# Design review: a minibinder against DivK

The target was DivK, a two-component cell cycle response regulator from Pseudomonadota: MRKILVIEDNESNMKLASFLLENAGYLVLKATDAELGIELAIKEQPDLILMDVQLPGVDGLQATRVLKENPLTKQIHIIAMTALVMAGDREKIMDAGCNG

The starting binder was an 87-residue minibinder: VRRLLREGRRYLKRMLDEQVKEFPDEETKELKKRLGELIDLLIDEMEEEYGDDDSEEAARVAIRKIRWIPVAIRAIIALHKEEKANQ

Here is the predicted structure of the unmutated complex.
């Protein structure tokens, strides 16, 4: 079974992400902060990591760098929410609402 | 918040279609249908919870949740594409 690690501090957002991934047939590993997320990535070796870069404490971008620098986890693909916003996805959602 | 959720739903459905349109096989079509149904379920739940709440806090919560949906969908589709490439 493919494992996906979700790093998110908000319980409601964690439930939303987990619901989608579990319904798609994946095992969801849950971490509420970047340090726990890094520990689980090393220990559980997920196939993919979903990272909320707006975490309290350690910056999610910093956590991403730690994971990419660690030989035990650098091969794991990471999808970051802020990367989607930086690619204009937030504006596309708002534009669809404004253009409607 | 209700208007934001309505436009979010349309965006998510379009984004889903764009992610899978180049893979016209039946397994991918079924995945698209299932993910579309999950999008509707999640947006419907958010409309129930926040639909009549016009506060800025409710809007920020709804936007953050809407942004998480495409992240999860892209992850699902990425792994689906890997499985097909390994056939």
């Amino acid at each position: 079974m493919r494992k996906i690690l979700v790093i998110e501090d908000n319980e409601s957002n964690m439930k939303l992400a987990s619901f989608l991934l579990e319904n798609a047939g994946y095992l969801v590993l849950k971490a509420t902060d970047a340090e726990l997320g890094i520990e689980l990535a090393i220990k559980e070796q997920p196939d993919l990591i979903l990272m909320d870069v707006q975490l309290p404490g350690v910056d999610g971008l910093q956590a991403t760098r730690v994971l990419k620098e660690n030989p035990l986890t650098k091969q794991i693909h990471i999808i970051a929410m802020t990367a989607l916003v930086m690619a204009g996805d937030r504006e596309k959602i708002m534009d669809a609402g404004c253009n409607g | 918040v209700r208007r934001l959720l309505r436009e979010g739903r349309r965006y998510l459905k379009r984004m889903l279609d764009e992610q899978v349109k180049e893979f016209p096989d039946e397994e991918t079509k079924e995945l698209k249908k299932r993910l579309g149904e999950l999008i509707d379920l999640l947006i419907d739940e958010m409309e129930e919870e926040y639909g009549d709440d016009d506060s800025e806090e409710a809007a920020r919560v709804a936007i953050r949740k809407i942004r998480w949906i495409p992240v999860a969908i892209r992850a699902i589709i990425a792994l689906h594409k890997e499985e097909k490439a390994n056939q």

Every structure and binding outcome here came from computation, not measurement.

The site combined a target helix bearing Leu16, Phe19, Leu20 and Leu21 with strands bearing Ile4, Leu48, Leu50 and Met81. Polar target residues bordered it, including Glu8, Asn13 and Asp52 at one end and Arg2 at the other. In the starting model, binder helix 3 ran along this surface, helix 2 lay against the target helix, and helix 1 reached target Asp89 and Ala96.

## Along the target helix

Adding p.Leu42Tyr and p.Ile76Ser to the starting binder was predicted to weaken binding. Leu42, on binder helix 2, had rested on target Leu16, Phe19 and Leu20, while Ile76, on helix 3, had met target Leu21, Ala24 and Tyr26. The variant could not be placed reliably, so crowding by tyrosine and lost hydrophobic packing with serine remained conjectures. Neither replacement was kept.

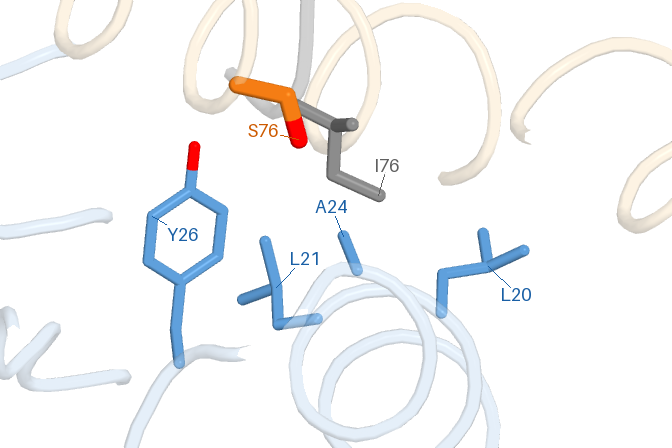
The p.Ile76Ser replacement, old side chain gray and new orange, with target Leu20, Leu21, Ala24 and Tyr26 in blue. The close-ups each come from a single predicted structure, whose polar contacts are dashed; a bond that most other predictions lack is treated as absent in the text.

Swapped into the parent sequence, meaning the best design so far, p.Lys65Trp and p.Pro70Tyr left predicted binding about the same. On helix 3, tryptophan preserved lysine's packing on target Leu16 but lost its hydrogen bond to Ser12. Binder position 70 made no lasting contact either way. Helix 1 gained packing on target Met94 and Ala96 without evident benefit, and the parent stood.

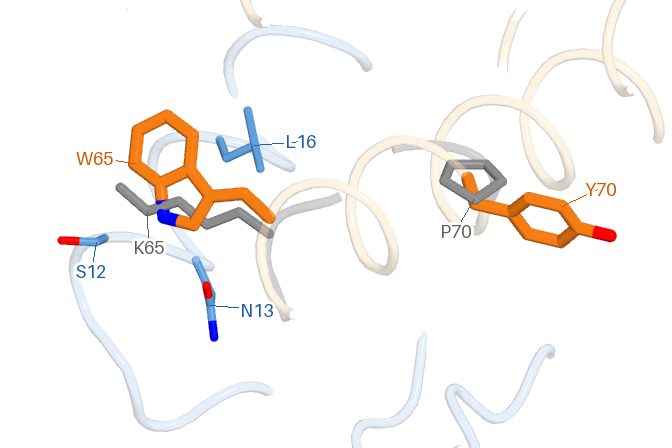
The p.Lys65Trp and p.Pro70Tyr replacements with target Ser12, Asn13 and Leu16.

With p.Gly8Gln and p.Leu42Ile, computed affinity was similar to the parent's. Gly8, on binder helix 1, had only grazed target Ile93, and glutamine found no steady partner. Isoleucine covered target Leu16, Phe19 and Leu20 as leucine had, suggesting that an aliphatic side chain of equal size sufficed. Neither was carried forward.

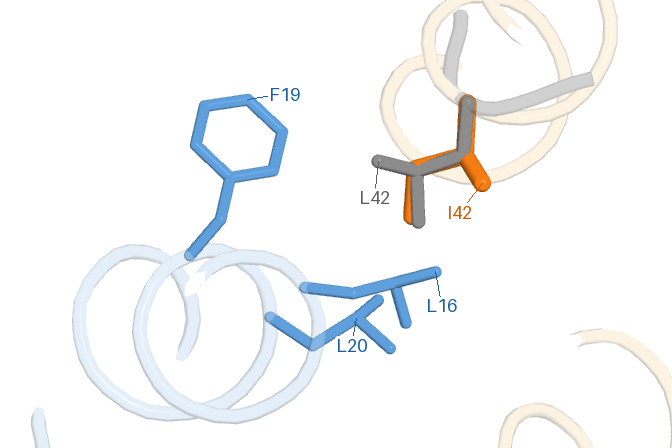
The p.Leu42Ile replacement with target Leu16, Phe19 and Leu20.

The modelled interaction of the p.Trp68Arg and p.Ile69Phe design lost much strength against the parent sequence. In the middle of binder helix 3, Trp68 had hydrogen-bonded to target Glu8 and packed against Asn13, Leu50, Asp52 and Met81. Its neighbour Ile69 had covered target Leu16 and Leu20. No dependable arrangement emerged for the variant, which was dropped. Losing the broad indole ring, adding bulk beside it, or both could have been responsible.

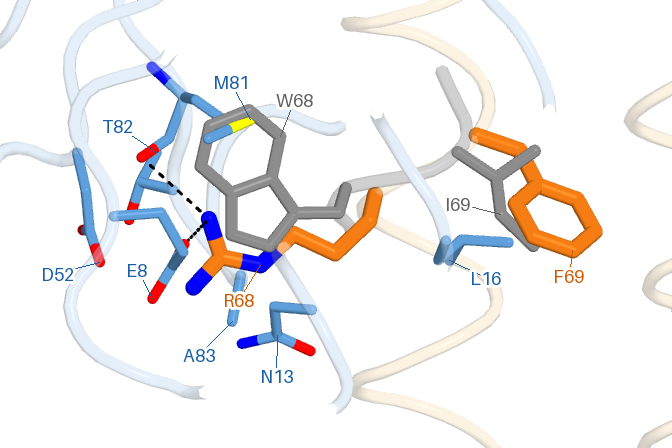
The p.Trp68Arg and p.Ile69Phe replacements with target Glu8, Asn13, Leu16, Asp52 and Met81.

## The target strands and binder helix 2

For the design with p.Leu41Ile, p.Val71Met and p.Ala78Tyr, the interface was predicted to bind better. On helix 2, position 41 still touched target Phe19. On helix 3, Val71 had met target Leu50 and Met81, whereas the longer methionine lay along Ile79, Ala80 and Met81. Binder Tyr78 reached target Leu48 and His77 where alanine had made no steady contact, and binder Arg74 settled against target Ile79. Wider coverage of the strands plausibly helped, though no replacement was isolated. All three entered the parent sequence.

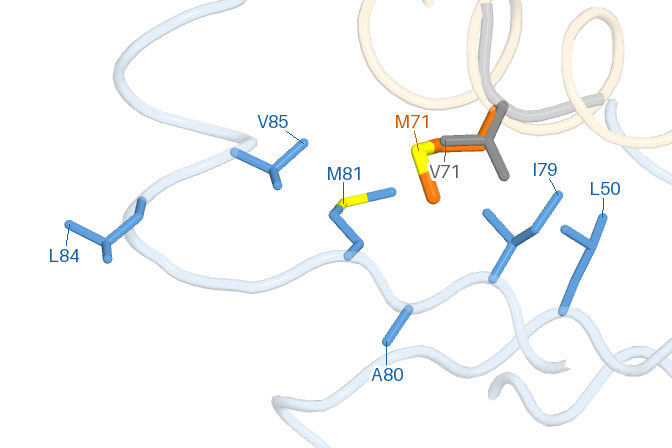
The p.Val71Met replacement with target Leu50, Ile79, Ala80 and Met81.

The p.Arg34Gln and p.Leu42Phe design showed a loss in predicted affinity. On binder helix 2, the shorter glutamine gave up arginine's hydrogen bond to the backbone of target Asn23. Phenylalanine held target Leu16 but not Phe19 or Leu20, and binder Leu38 and Ile41 also lost target Phe19. The ring may have fitted poorly between the helices. Both replacements were discarded.

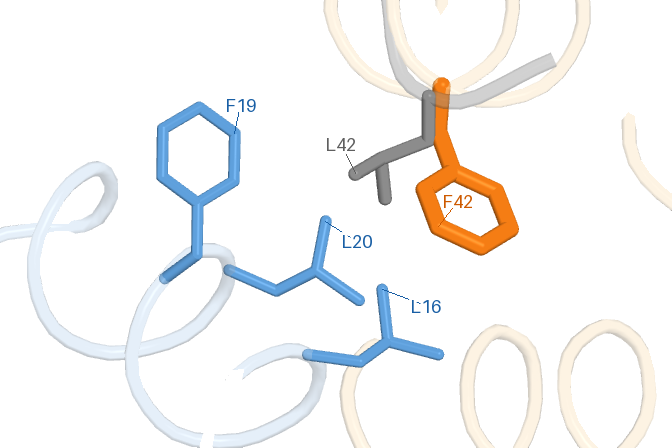
The p.Leu42Phe replacement with target Leu16, Phe19 and Leu20.

Adding p.Arg3Asn, p.Leu42Asp and p.Tyr78Phe was expected to make binding weaker. Position 3, on helix 1, lost a faint contact with target Asn99, while Phe78 retained tyrosine's packing on target Leu48 and His77. Binder Asp42 lost target Leu20 and put a charge against Leu16 and Phe19. Removing water from that carboxylate seemed the likeliest cost, and the parent was retained.

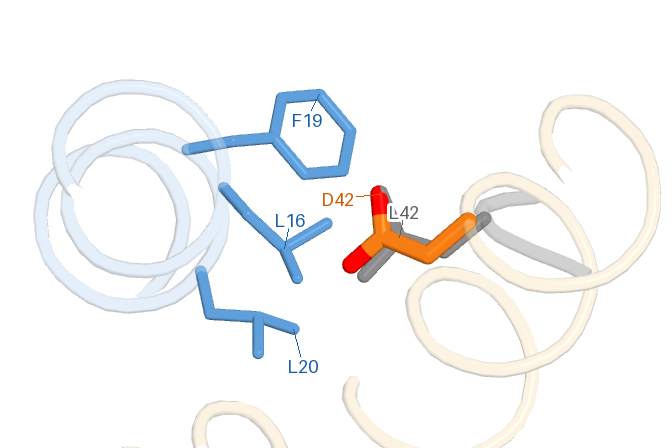
The p.Leu42Asp replacement with target Leu16, Phe19 and Leu20.

## The length of binder helix 3

Introduced into the parent sequence, p.Ala72Ser and p.Arg74Glu did not appreciably alter computed binding. Serine sat against target Leu20 and Leu21 as alanine had. Position 74 stayed on target Ile79 despite the charge reversal, perhaps through the aliphatic stem both side chains share. Opposing effects could also have cancelled. The pair was not adopted.

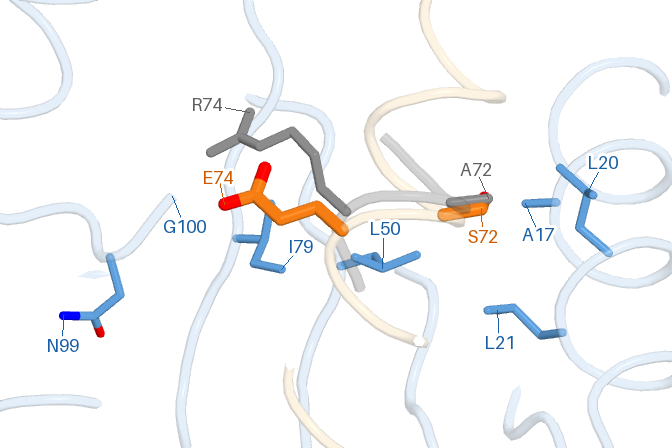
The p.Ala72Ser and p.Arg74Glu replacements with target Leu20, Leu21 and Ile79.

With p.Arg10Trp, p.Arg64Lys and p.Met71Leu, predicted affinity stayed close to the parent's. Position 10, on helix 1, had no steady partner before or after. Binder Arg64, initially salt-bridged to target Glu8, Asp9 and Asp52, only brushed Asn10 and Asn13 in this parent, and lysine merely brushed Asn13. Binder Leu71 kept target Met81 but released Ile79 and Ala80 at no apparent net cost. The parent was unchanged.

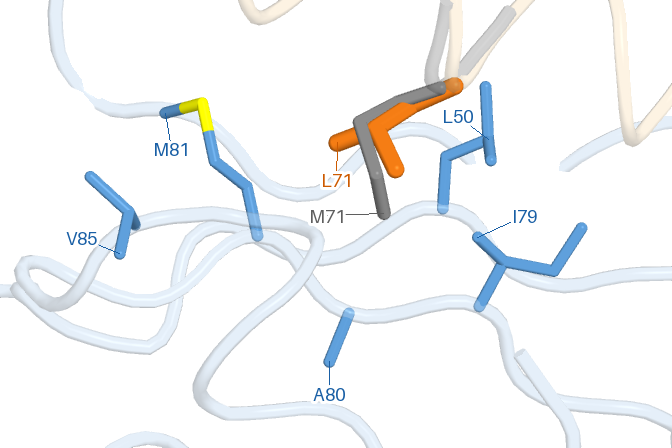
The p.Met71Leu replacement with target Ile79, Ala80 and Met81.

The interaction made by the p.Arg3Met, p.Leu79Glu and p.Glu82Asn design was predicted to be far weaker. Position 3 traded a marginal contact with target Asn99 for another with Met94. Near the end of helix 3, Leu79 had nestled against target Ile4, Tyr26 and Leu48. Glutamate kept those neighbours and formed a salt bridge with target Arg2, while binder position 82 lost its own bridge to that arginine. The new ion pair probably could not offset both that loss and a charge in a hydrophobic patch. The design was set aside.

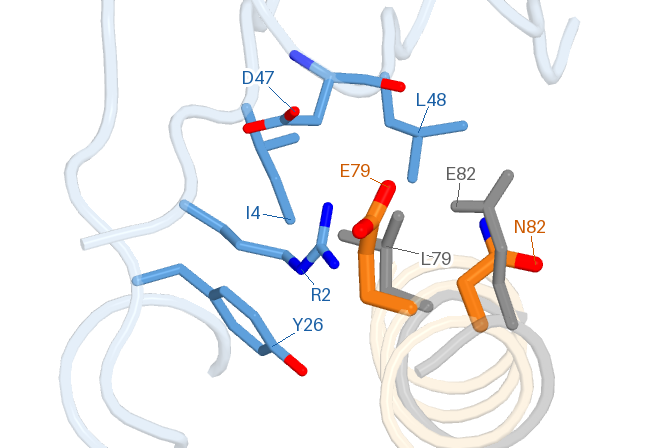
The p.Leu79Glu and p.Glu82Asn replacements with target Arg2, Ile4, Tyr26 and Leu48.

For p.Arg64Gln with p.Met71Phe, the modelled interface bound better. Glutamine hydrogen-bonded to target Asn13, which arginine had only skimmed. Phenylalanine took over methionine's contacts with target Ile79, Ala80 and Met81, possibly offering a broader, more rigid surface. Binder Lys65 lost its hydrogen bond to target Ser12, and binder Trp68 its packing on target Asp52. Both replacements joined the parent sequence, their separate contributions unresolved.

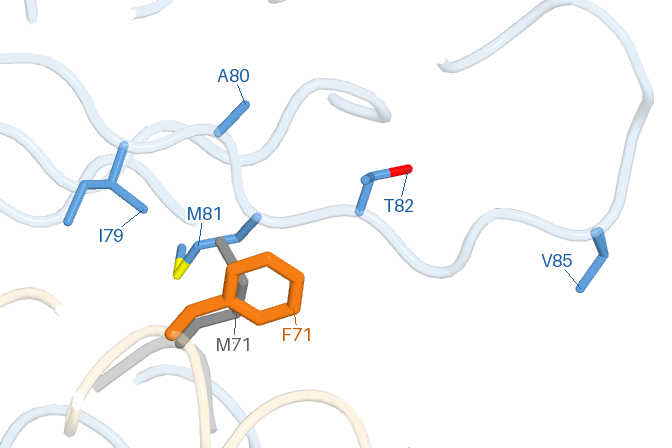
The p.Met71Phe replacement with target Ile79, Ala80, Met81 and Thr82.

The p.Phe23Leu and p.Ala72Ser design showed a gain in computed affinity. Position 23, in a binder loop, had no stable target contact with either side chain. In this parent, binder Ala72 touched target Leu20, and the slightly larger serine reached Leu21 as well. A snugger fit was possible, but so was an indirect effect of the loop. Both were carried forward.

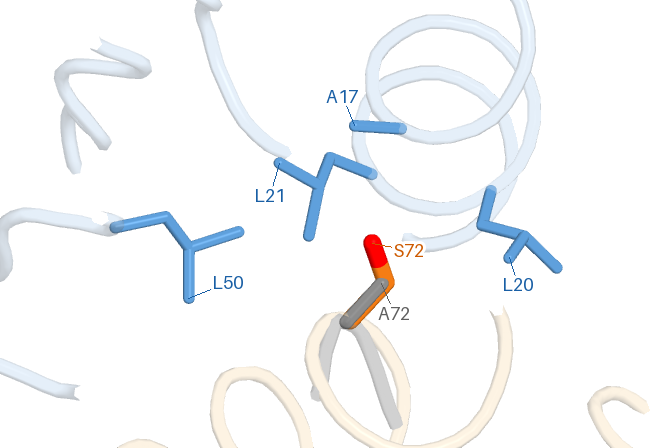
The p.Ala72Ser replacement with target Ala17, Leu20, Leu21 and Leu50.

## Around target Asn13 and the Ile79 strand

Adding p.Gln64Arg, p.Arg67Gln and p.Arg74Glu was predicted to make binding much weaker. All lay on helix 3. Arginine reduced the hydrogen bond with target Asn13 to a glancing contact, position 67 lost its light touch on target Ala83, and position 74 remained on target Ile79. The missing hydrogen bond was the most visible explanation, although altered charge might have contributed. The parent stood.

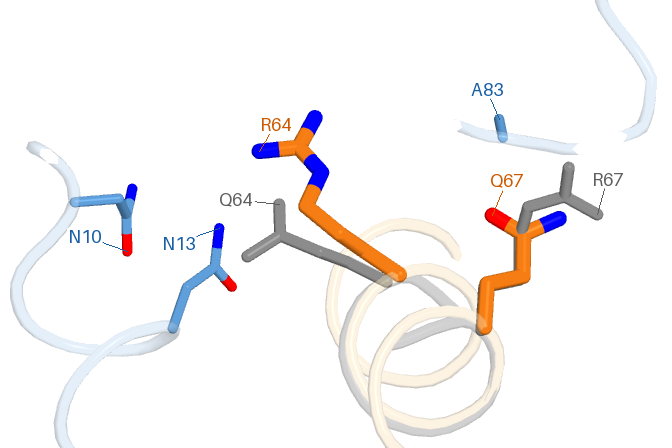
The p.Gln64Arg and p.Arg67Gln replacements with target Asn10, Asn13 and Ala83.

Swapped into the parent sequence, p.Ile43Met, p.Arg67Gln and p.Phe71Met severely impaired predicted binding. Position 43, on helix 2, stayed without a steady partner, while binder Gln67 now packed against target Met81 and Met86. Binder Phe71 had covered target Ala80, Met81 and Thr82, and methionine exchanged Thr82 for Ile79. Binder Trp68 shifted from target Thr82 to Glu8 and Asp52. Binder Lys65 regained its bond to target Ser12, but binder Gln64 and Ser72 lost target Asn13 and Leu21, respectively. The interface appeared to have rearranged unfavorably, and nothing was kept.

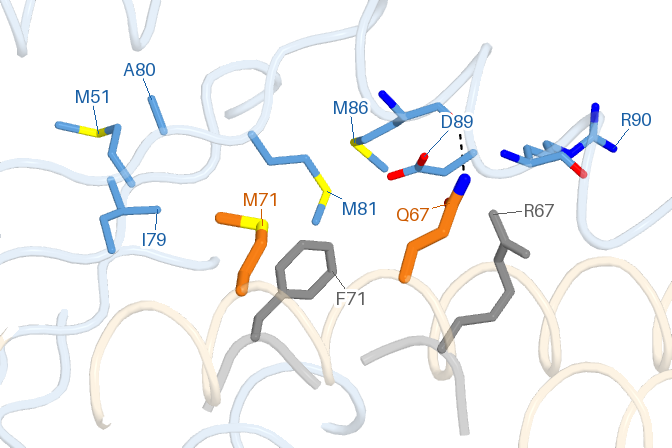
The p.Phe71Met and p.Arg67Gln replacements with target Ile79, Ala80, Met81 and Met86.

With p.Phe71Met and p.Arg74Glu, computed affinity was far lower than the parent's. Methionine again traded target Thr82 for Ile79, which binder position 74 continued to touch. Despite contacts gained elsewhere, binder Gln64 lost its bond to target Asn13, and binder Trp68 left target Thr82. The recurrence suggested that the phenyl ring helped seat these neighbours in this parent, though the charge reversal could have shared the blame. Both were dropped.

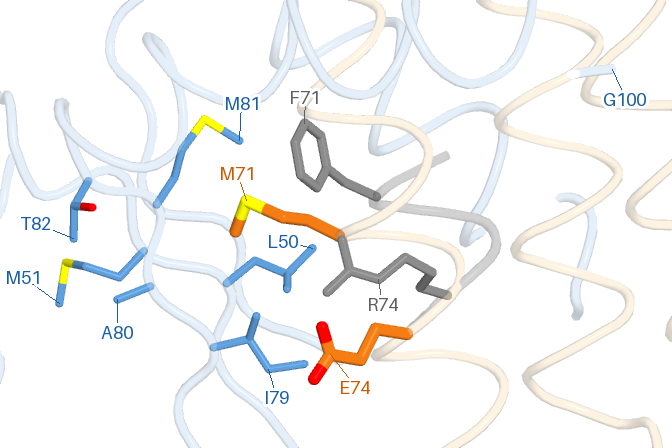
The p.Phe71Met and p.Arg74Glu replacements with target Ile79, Ala80, Met81 and Thr82.

The predicted interaction of the p.Gln64Arg and p.Arg74Leu design weakened sharply. Arginine forfeited the hydrogen bond to target Asn13, and the shorter leucine scarcely reached target Ile79. Binder Trp68 moved its packing from target Thr82 to Glu8 and Asp52, while binder Ser72 lost target Leu21. Either replacement could have mattered, and neither was retained.

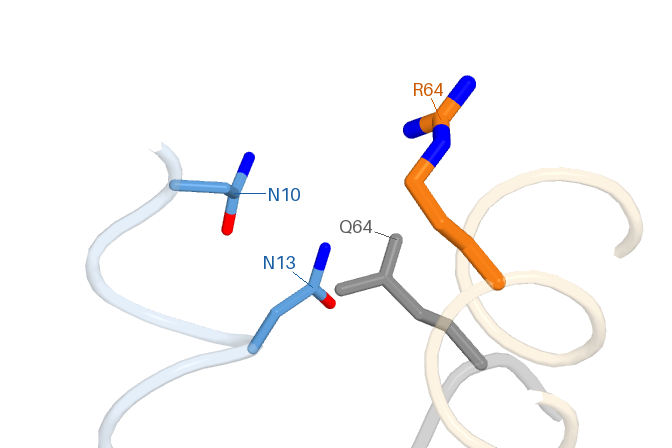
The p.Gln64Arg replacement with target Asn10 and Asn13.

The design with p.Val61Ile, p.Gln64Arg and p.Ile66Lys showed a large loss in predicted affinity. Positions 61 and 66, on helix 3, had no regular target contact before or after. Arginine again lost the bond to target Asn13. Binder Trp68 gained target Val6, Glu8 and Ala17, but both it and binder Phe71 left target Thr82. This pointed once more to position 64, although lysine could have disturbed the binder's own packing. The parent sequence was retained.

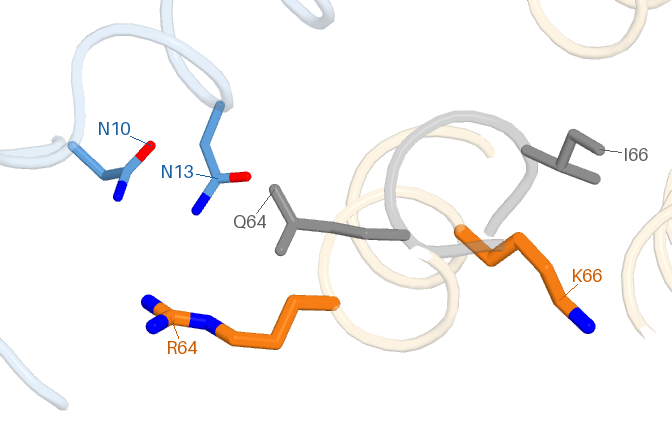
The p.Gln64Arg and p.Ile66Lys replacements with target Asn10 and Asn13.

## The whole interface

The best design carried p.Phe23Leu, p.Leu41Ile, p.Arg64Gln, p.Val71Phe, p.Ala72Ser and p.Ala78Tyr: VRRLLREGRRYLKRMLDEQVKELPDEETKELKKRLGELIDILIDEMEEEYGDDDSEEAARVAIQKIRWIPFSIRAIIYLHKEEKANQ

Its interface was modelled with confidence, and its predicted binding was far better than that of the starting binder.

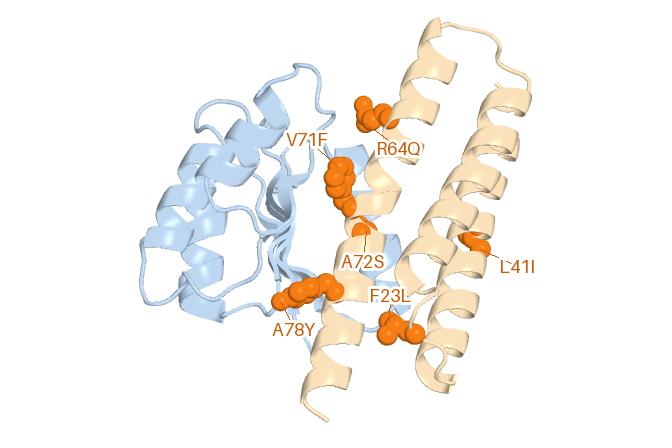
The final complex, with the target pale blue, the binder pale orange and side chains differing from the start as orange spheres.

The predictions favored a largely hydrophobic face on binder helix 3. Aromatic Trp68, Phe71 and Tyr78 covered the target strands and adjoining loops, with aliphatic Ile69, Ile76 and Leu79 alongside and small residues at 72 and 75. Polar contacts ran from binder Gln64 to target Asn13, binder Trp68 to target Glu8, and binder Glu82 to target Arg2, while binder Arg74 lay on target Ile79. On helix 2, aliphatic residues at 38, 41 and 42 gathered around target Phe19, with leucine or isoleucine suiting position 42.

The predictions disfavored designs with aromatic or acidic residues at binder position 42, serine at 76, arginine at 68 with phenylalanine at 69, or glutamate at 79 with asparagine at 82. Once Gln64 and Phe71 were in place, every design returning them to arginine or methionine, respectively, was predicted to bind far worse. Because replacements always came in groups, these recurring patterns were firmer guides than any single design.